# Refining a nanobody against a bacterial helix-hairpin-helix protein

The target was a bacterial protein containing a class 1 helix-hairpin-helix DNA-binding motif, and its sequence here may represent a single domain. The binder, a nanobody of 115 residues, was modeled against a site formed mainly by one helix and a neighboring loop.

Target sequence: MQWIKHLFAAALLSVSLLAGAAEPTDAKINLNTATAAELTQLNGIGKAKAEAIVLFRKQQGGFKSVDELTQIKGIGAAIVDKNRARLTLE

Starting nanobody: QLQLVESGGGLVQAGGSMRLSCAASRNVENDFVGWHRQAPGKQRELVAKIFQGFIRYADSVKGRFTISRDNTKNTVYLQMNSLKVEDTAVYYCAAFVYADSKDYWGQGTQVTVSS

Here is the predicted structure of the unmutated complex.
């Protein structure tokens, strides 16, 4: 019954691969898909700035870099740097 | 509800200048406001847009047109210099309002450039 042994080995490898696939324990905020509510979790980003981010994103066809946030009034390099580790574009 | 009223259109000779005004019913600094135009037989096209300090122009008008905003008058301007016959169109002011997820449009102002 050698094919059954291979099925169990494949099932264990599949389980090990799934169990070994580590997701980051801290969820990143996707700048291109996050809601205004989610964006308010960022340091220095309140409701008005979060809405400006969503508006800018919609009108520009998404962000191509996190540094484009500095185009928004009240979001300078310091705010971007504080949040950089929490942001993704994907 | 946002209202936009364009003014300043008319007849102008080629090579001349004209300034359009878009009077908004409130401050629009935090909205994307744009000038669009539609020439006879053509689709409406973006001419210029402004959001806070961010400005963008269509390639066909770069160096000739300038968009600006006076927040004390709730007014967005389009200064048009070195006008060409192909600039003849109805010019529309439009604003996208985030809270409403909606564009608001003025009724348009005719600009006619004669050769």
């Amino acid at each position: 019954m050698q094919w059954i042994k291979h099925l169990f080995a494949a099932a264990l490898l599949s389980v090990s691969l799934l169990a070994g696939a580590a997701e980051p324990t801290d969820a990143k905020i996707n700048l291109n898909t996050a809601t205004a509510a989610e964006l308010t979790q960022l340091n220095g980003i309140g409701k008005a700035k979060a809405e400006a981010i969503v508006l800018f994103r919609k009108q520009q066809g998404g962000f191509k870099s996190v540094d484009e946030l500095t185009q928004i009034k009240g979001i300078g390099a310091a705010i971007v740097d504080k949040n950089r580790a929490r942001l993704t574009l994907e | 509800q946002l209202q936009l009223v364009e003014s300043g259109g008319g007849l102008v000779q080629a090579g001349g200048s004209m300034r359009l005004s878009c009077a908004a019913s409130r401050n629009v600094e935090n909205d994307f406001v744009g000038w669009h135009r539609q020439a006879p037989g053509k689709q409406r096209e973006l001419v210029a847009k402004i959001f806070q300090g961010f400005i963008r122009y269509a390639d066909s008008v770069k160096g000739r047109f300038t968009i600006s905003r006076d927040n004390t008058k709730n007014t967005v301007y389009l200064q048009m210099n070195s006008l060409k016959v192909e600039d003849t169109a109805v010019y529309y002011c439009a604003a996208f309002v985030y809270a409403d997820s909606k564009d608001y449009w003025g009724q348009g102002t005719q600009v006619t450039v004669s050769s």

Every structure and binding outcome here was computed from a modeled interface, not measured. Numbering runs sequentially along each chain, without an antibody scheme.

At the start, the binder's F32, F51, F54, F96 and Y98 covered the target helix from E51 to Q60, and its K49 hydrogen-bonded to the end of that stretch. The binder's E29 and Q52 held K73 in the target loop.

## Design 1: Q52->N

The binder's Q52, in CDR2, lay against target K73 and hydrogen-bonded to its backbone. Predicted binding by the Q52->N variant fell far behind that of the starting design. The variant could not be placed reliably on the target. Asparagine keeps the amide but is one carbon shorter, so it may have failed to reach the loop.

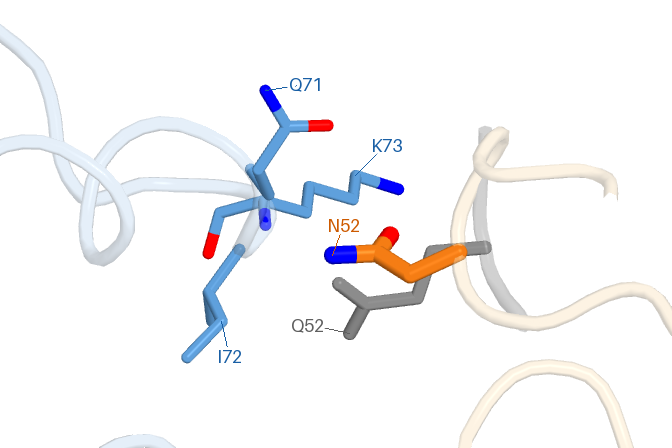
Q52->N overlaid on the earlier pose, with the old side chain gray, the new one orange, and target Q71, I72 and K73 blue. Only one of the repeated predictions is pictured each time, with dashes for its possible hydrogen bonds; the discussion ignores those that don't recur across predictions.

## Design 2: Q52->Y

Q52->Y put an aromatic ring in place of the same glutamine beside target K73. Were the starting design to take it on, the expected result would be a large loss of binding. No dependable bound arrangement emerged. Tyrosine can donate a hydrogen bond, but its rigid bulk probably suited this spot poorly.

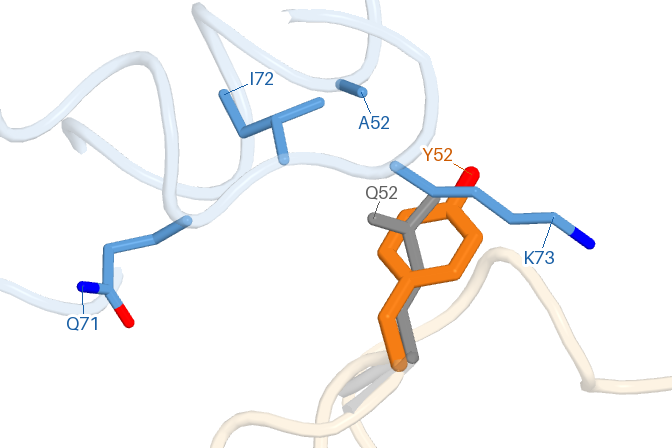
Q52->Y overlaid on the earlier pose, near target A52, Q71, I72 and K73.

## Design 3: R56->F

The binder's R56, in CDR2, only grazed target Q60. R56->F was a large predicted loss for binding relative to the starting design, and the modeled complex became uncertain. So faint an original contact did not explain this, although the position may prefer a flexible, polar side chain.

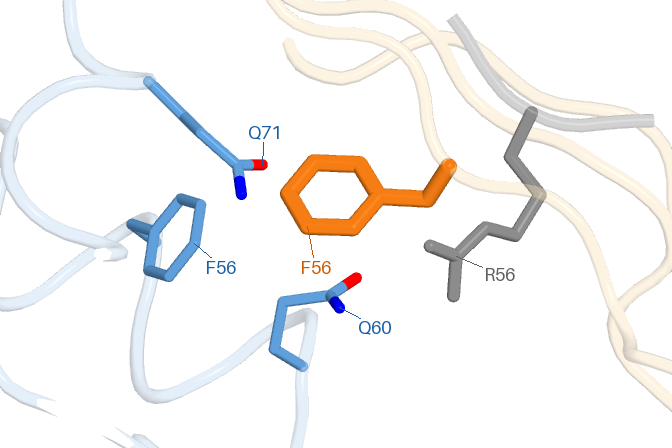
The binder's R56->F replacement beside target F56, Q60 and Q71.

## Design 4: N30->V

In CDR1, the binder's N30 made marginal contact with target L55. Applied to the starting design, N30->V was predicted to disfavor binding strongly. There was no trustworthy pose from which to read a cause. One possibility is that branched valine disturbed the shape of CDR1, which also carried E29 and F32.

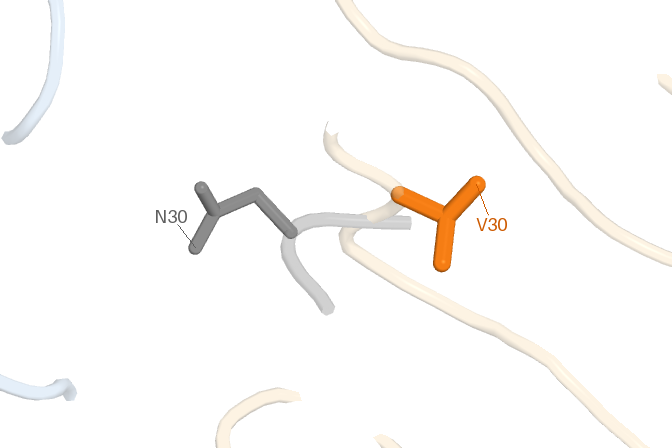
N30->V overlaid on the earlier pose, with no target residue near enough to be drawn.

## Design 5: G53->R

The binder's G53, in CDR2, had no consistent contact with the target. Predicted binding by the G53->R variant far surpassed that of the starting design. The arginine rested against target Q71, and the two residues formed a backbone-to-backbone hydrogen bond. The gain plausibly came from extending the interface where glycine had offered no side chain. This became the best design so far, and R53 was carried forward.

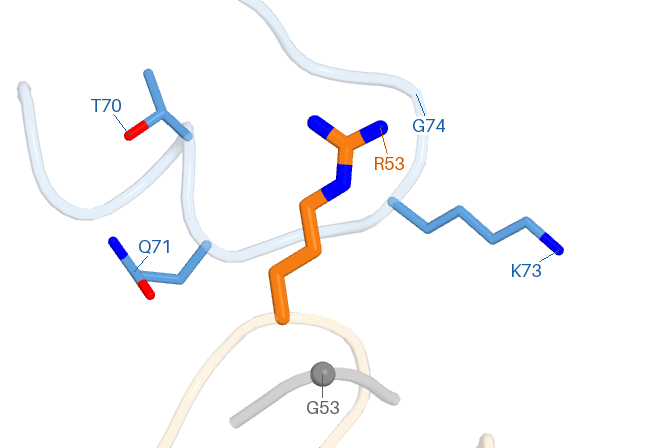
G53->R beside target T70, Q71, K73 and G74.

## Design 6: K49->N

The binder's K49, in CDR2, hydrogen-bonded to target Q60 and to the backbone of target Q59. Were the best design so far to adopt K49->N, a loss of binding would be expected. Asparagine merely brushed Q60, probably being too short to span the gap as lysine had. The binder's R56 picked up a hydrogen bond to Q60, but this apparently did not compensate.

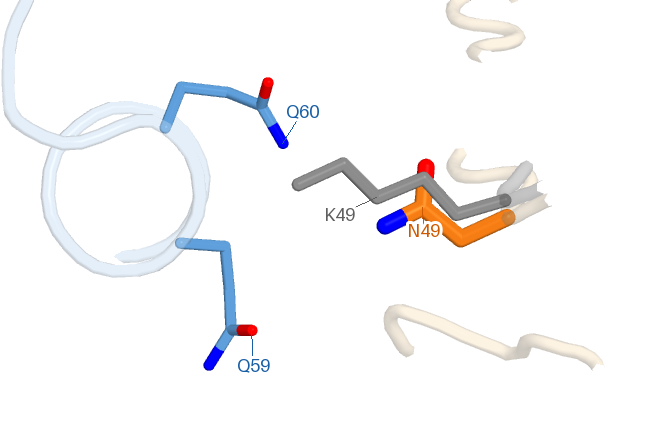
K49->N beside target Q59 and Q60.

## Design 7: F54->Y

The ring of the binder's F54, in CDR2, sat against target F56, Q60 and Q71. F54->Y was a computed loss for binding relative to the best design so far. Tyrosine kept those neighbors and added a hydrogen bond to Q60, so the contacts alone did not explain the decline. Removing water from the hydroxyl may have cost more than the new bond returned.

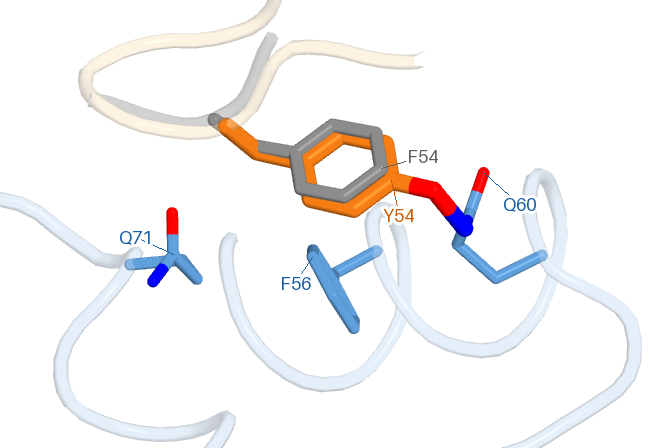
F54->Y among target F56, Q60 and Q71.

## Design 8: F54->I

F54->I exchanged the same ring, next to target F56, Q60 and Q71, for a branched aliphatic group. Applied to the best design so far, it strongly disfavored modeled binding and left the nanobody's placement in doubt. Isoleucine is hydrophobic, but it lacks the flat face that probably suited target F56 and the flanking glutamines.

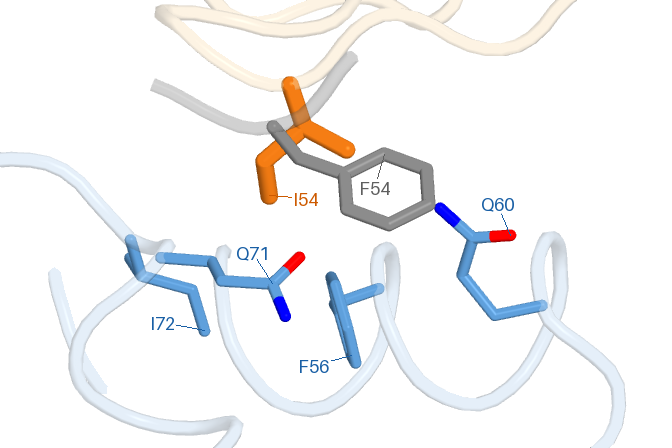
F54->I among target F56, Q60, Q71 and I72.

## Design 9: F54->L

F54->L offered the same target patch a leucine, which branches at the same carbon as phenylalanine. The variant's predicted binding trailed far behind that of the best design so far, again without a reliable pose. Together, the replacements at this position suggested a need for an aromatic ring, preferably without a polar tip.

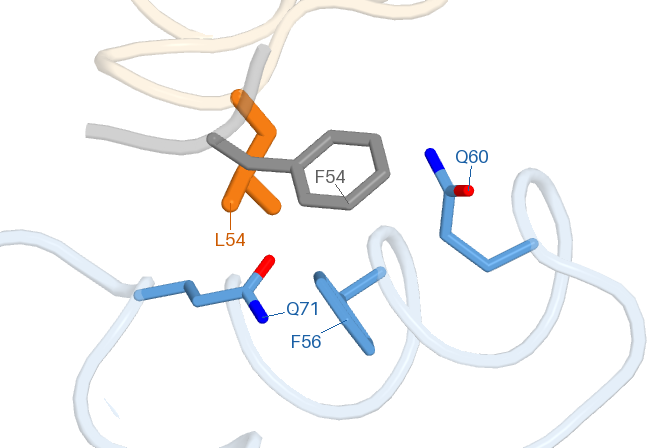
F54->L among target F56, Q60 and Q71.

## Design 10: F32->H

The binder's F32, in CDR1, pressed against L55, F56 and Q59 on the target helix. With F32->H, the best design so far would be expected to suffer a large loss of binding. The variant found no convincing position on the target. Histidine's smaller, more polar ring was likely a poor partner for this largely hydrophobic surface.

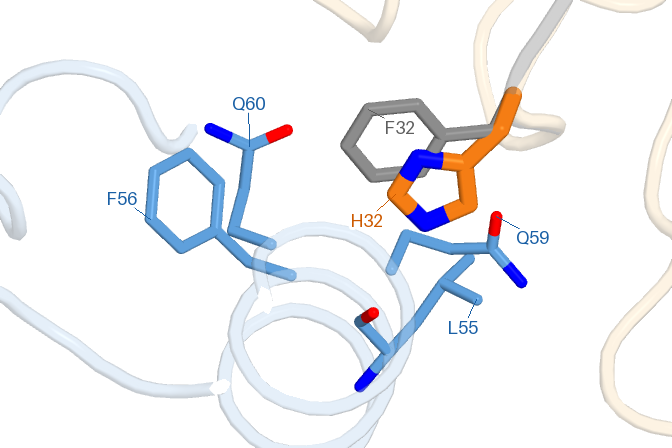
F32->H overlaid on the earlier pose, near target L55, F56, Q59 and Q60.

## Design 11: F32->W

F32->W enlarged the ring that faced target L55, F56 and Q59. This was a large predicted loss for binding compared with the best design so far. The complex was too uncertain for contacts to be assigned. Tryptophan may have been too big for the space, suggesting that fit mattered as well as aromatic character.

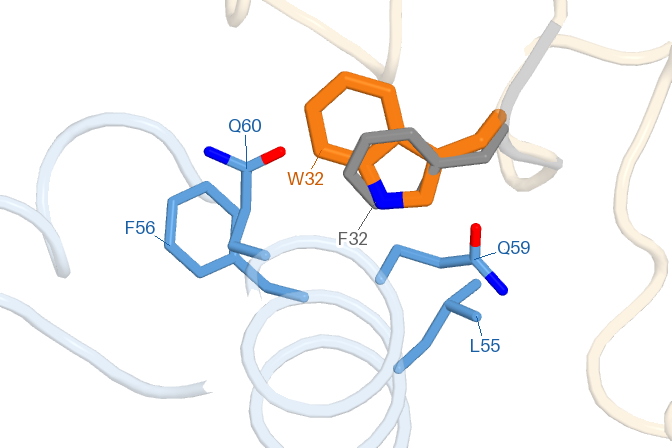
F32->W overlaid on the earlier pose, near target L55, F56, Q59 and Q60.

## Design 12: R56->K

In the best design so far, the binder's R56 lay close to another positive charge, target K64. Applied to that design, R56->K was predicted to favor binding. The lysine made only light contact with target Q60, and the close approach to K64 was gone. Lysine is also positive, so its smaller tip may have eased repulsion while keeping the polarity that phenylalanine lacked. This variant, carrying R53 and K56, became the best design so far.

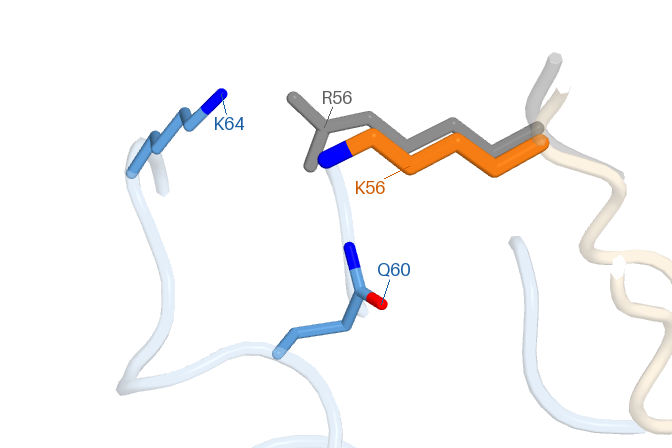
R56->K near target Q60 and K64.

## Design 13: F32->M

F32->M put a flexible chain in place of the ring touching target L55, F56 and Q59. The variant's computed binding fell far short of that of the best design so far. The pose shifted, and methionine lay against target K58 and Q59. The binder's K49 lost its hydrogen bonds, and its Q52 no longer rested on target K73.

New contacts appeared, from binder K49 and F54 to target Q59 and from binder Y98 to target A36, but they seemingly could not make up the difference. Phenylalanine's shape may have helped to seat the whole nanobody.

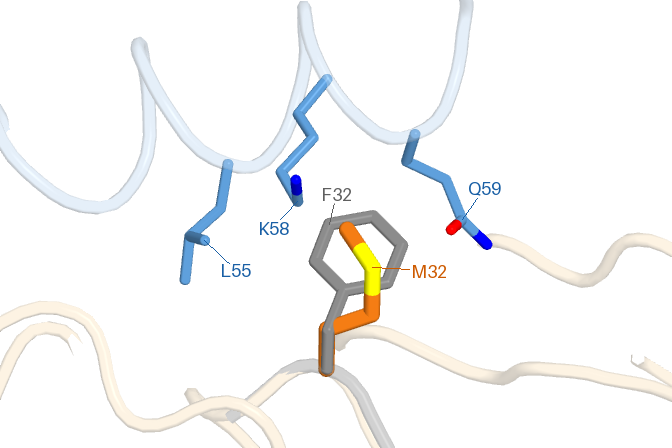
F32->M with the old binder overlaid on the new pose, near target L55, K58 and Q59.

## Design 14: R53->Q

By this stage, the binder's R53 hydrogen-bonded to the backbones of target T70 and I75, in addition to its contacts with Q71. Were the best design so far to take on R53->Q, the predicted result would be weaker binding. Glutamine made no lasting target contact, much like the original glycine. Arginine's reach and its guanidinium group, a good donor to backbone carbonyls, probably made the difference.

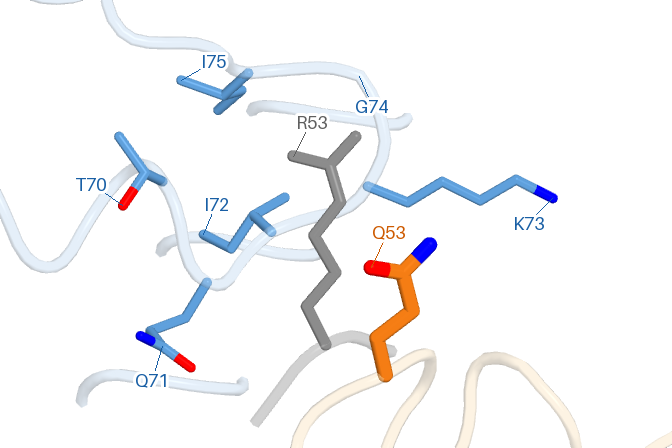
R53->Q beside the target stretch from T70 to I75.

## Design 15: E29->K

The binder's E29, in CDR1, formed a salt bridge with target K73. E29->K was a large loss for modeled binding against the best design so far. The new lysine had no stable partner on the target. Reversing the charge removed the salt bridge and probably turned attraction into repulsion.

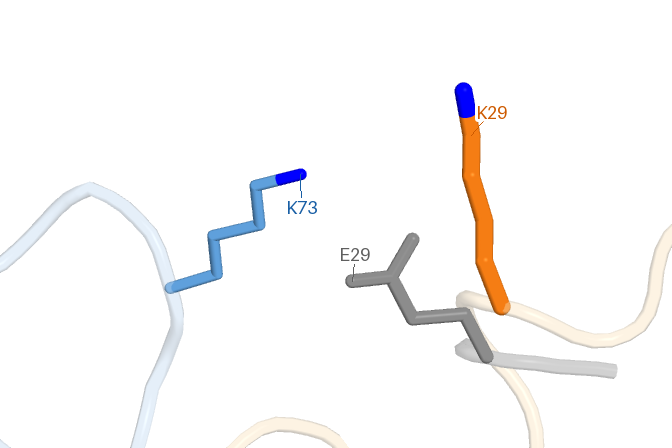
E29->K near target K73.

## Design 16: F51->L

The binder's F51, in CDR2, covered target A52, L55 and F56. Introduced into the best design so far, F51->L was predicted to disfavor binding heavily. No well-supported complex resulted. The smaller leucine likely could not cover this hydrophobic patch as fully as the ring had.

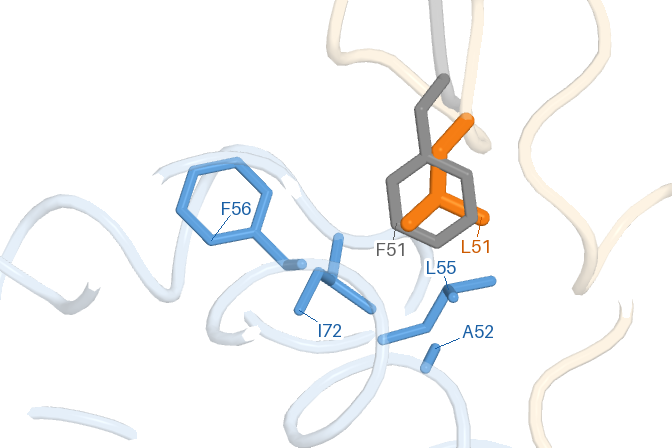
F51->L among target A52, L55, F56 and I72.

## Design 17: Q52->E

Q52->E put a similarly shaped acid in place of the glutamine that leaned on target K73 and bonded to its backbone. Predicted binding by this variant lagged far behind that of the best design so far. Glutamate kept those contacts and also touched target I72, while the binder's R53 lost its hydrogen bond to the backbone of target I75. The negative charge may have diverted the neighboring arginine or been costly to bury, though the contacts only partly explained so large a drop.

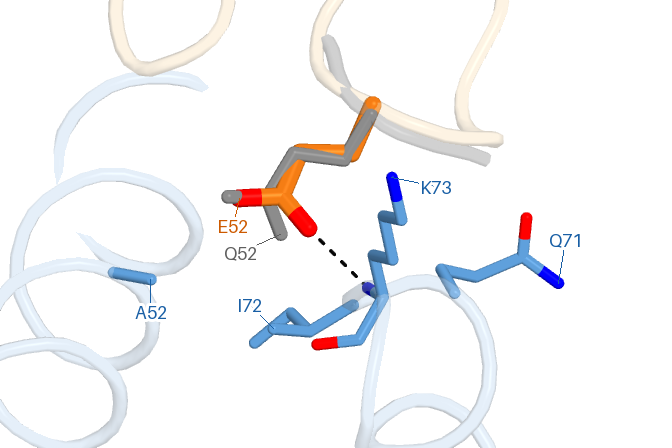
Q52->E near target A52, Q71, I72 and K73.

## The resulting nanobody

Design 12, combining G53->R and R56->K, was the best overall. Its predicted binding was far better than that of the starting design, and its interface was modeled with moderate confidence.

Final sequence: QLQLVESGGGLVQAGGSMRLSCAASRNVENDFVGWHRQAPGKQRELVAKIFQRFIKYADSVKGRFTISRDNTKNTVYLQMNSLKVEDTAVYYCAAFVYADSKDYWGQGTQVTVSS

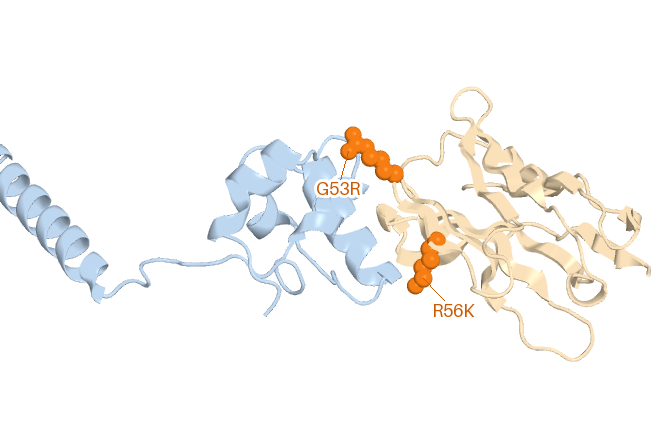
The final complex, with the target pale blue, the binder pale orange, and the side chains from G53->R and R56->K as orange spheres.

## What this target wants from a binder

The predictions favored phenylalanine at binder positions 32, 51 and 54, gathered around target L55 and F56. Every alternative tried there, whether aliphatic, larger or more polar, lowered predicted binding. The binder's F96 and Y98 extended the cover along the helix but were never varied.

Around this core, the predictions favored polar binder residues with the reach and charge to meet particular target partners: E29 for the charge of K73, Q52 for its backbone, K49 for Q59 and Q60, and R53 for the backbone around T70, Q71 and I75. At binder position 56, near target K64, lysine was preferred to arginine, and phenylalanine fared poorly.

The models argued against shortening binder residues 49, 52 or 53, placing a ring or an acid at 52, reversing the charge at 29, or putting valine at 30. Overall, they favored leaving the aromatic core and its polar anchors intact while adding contact with the target loop.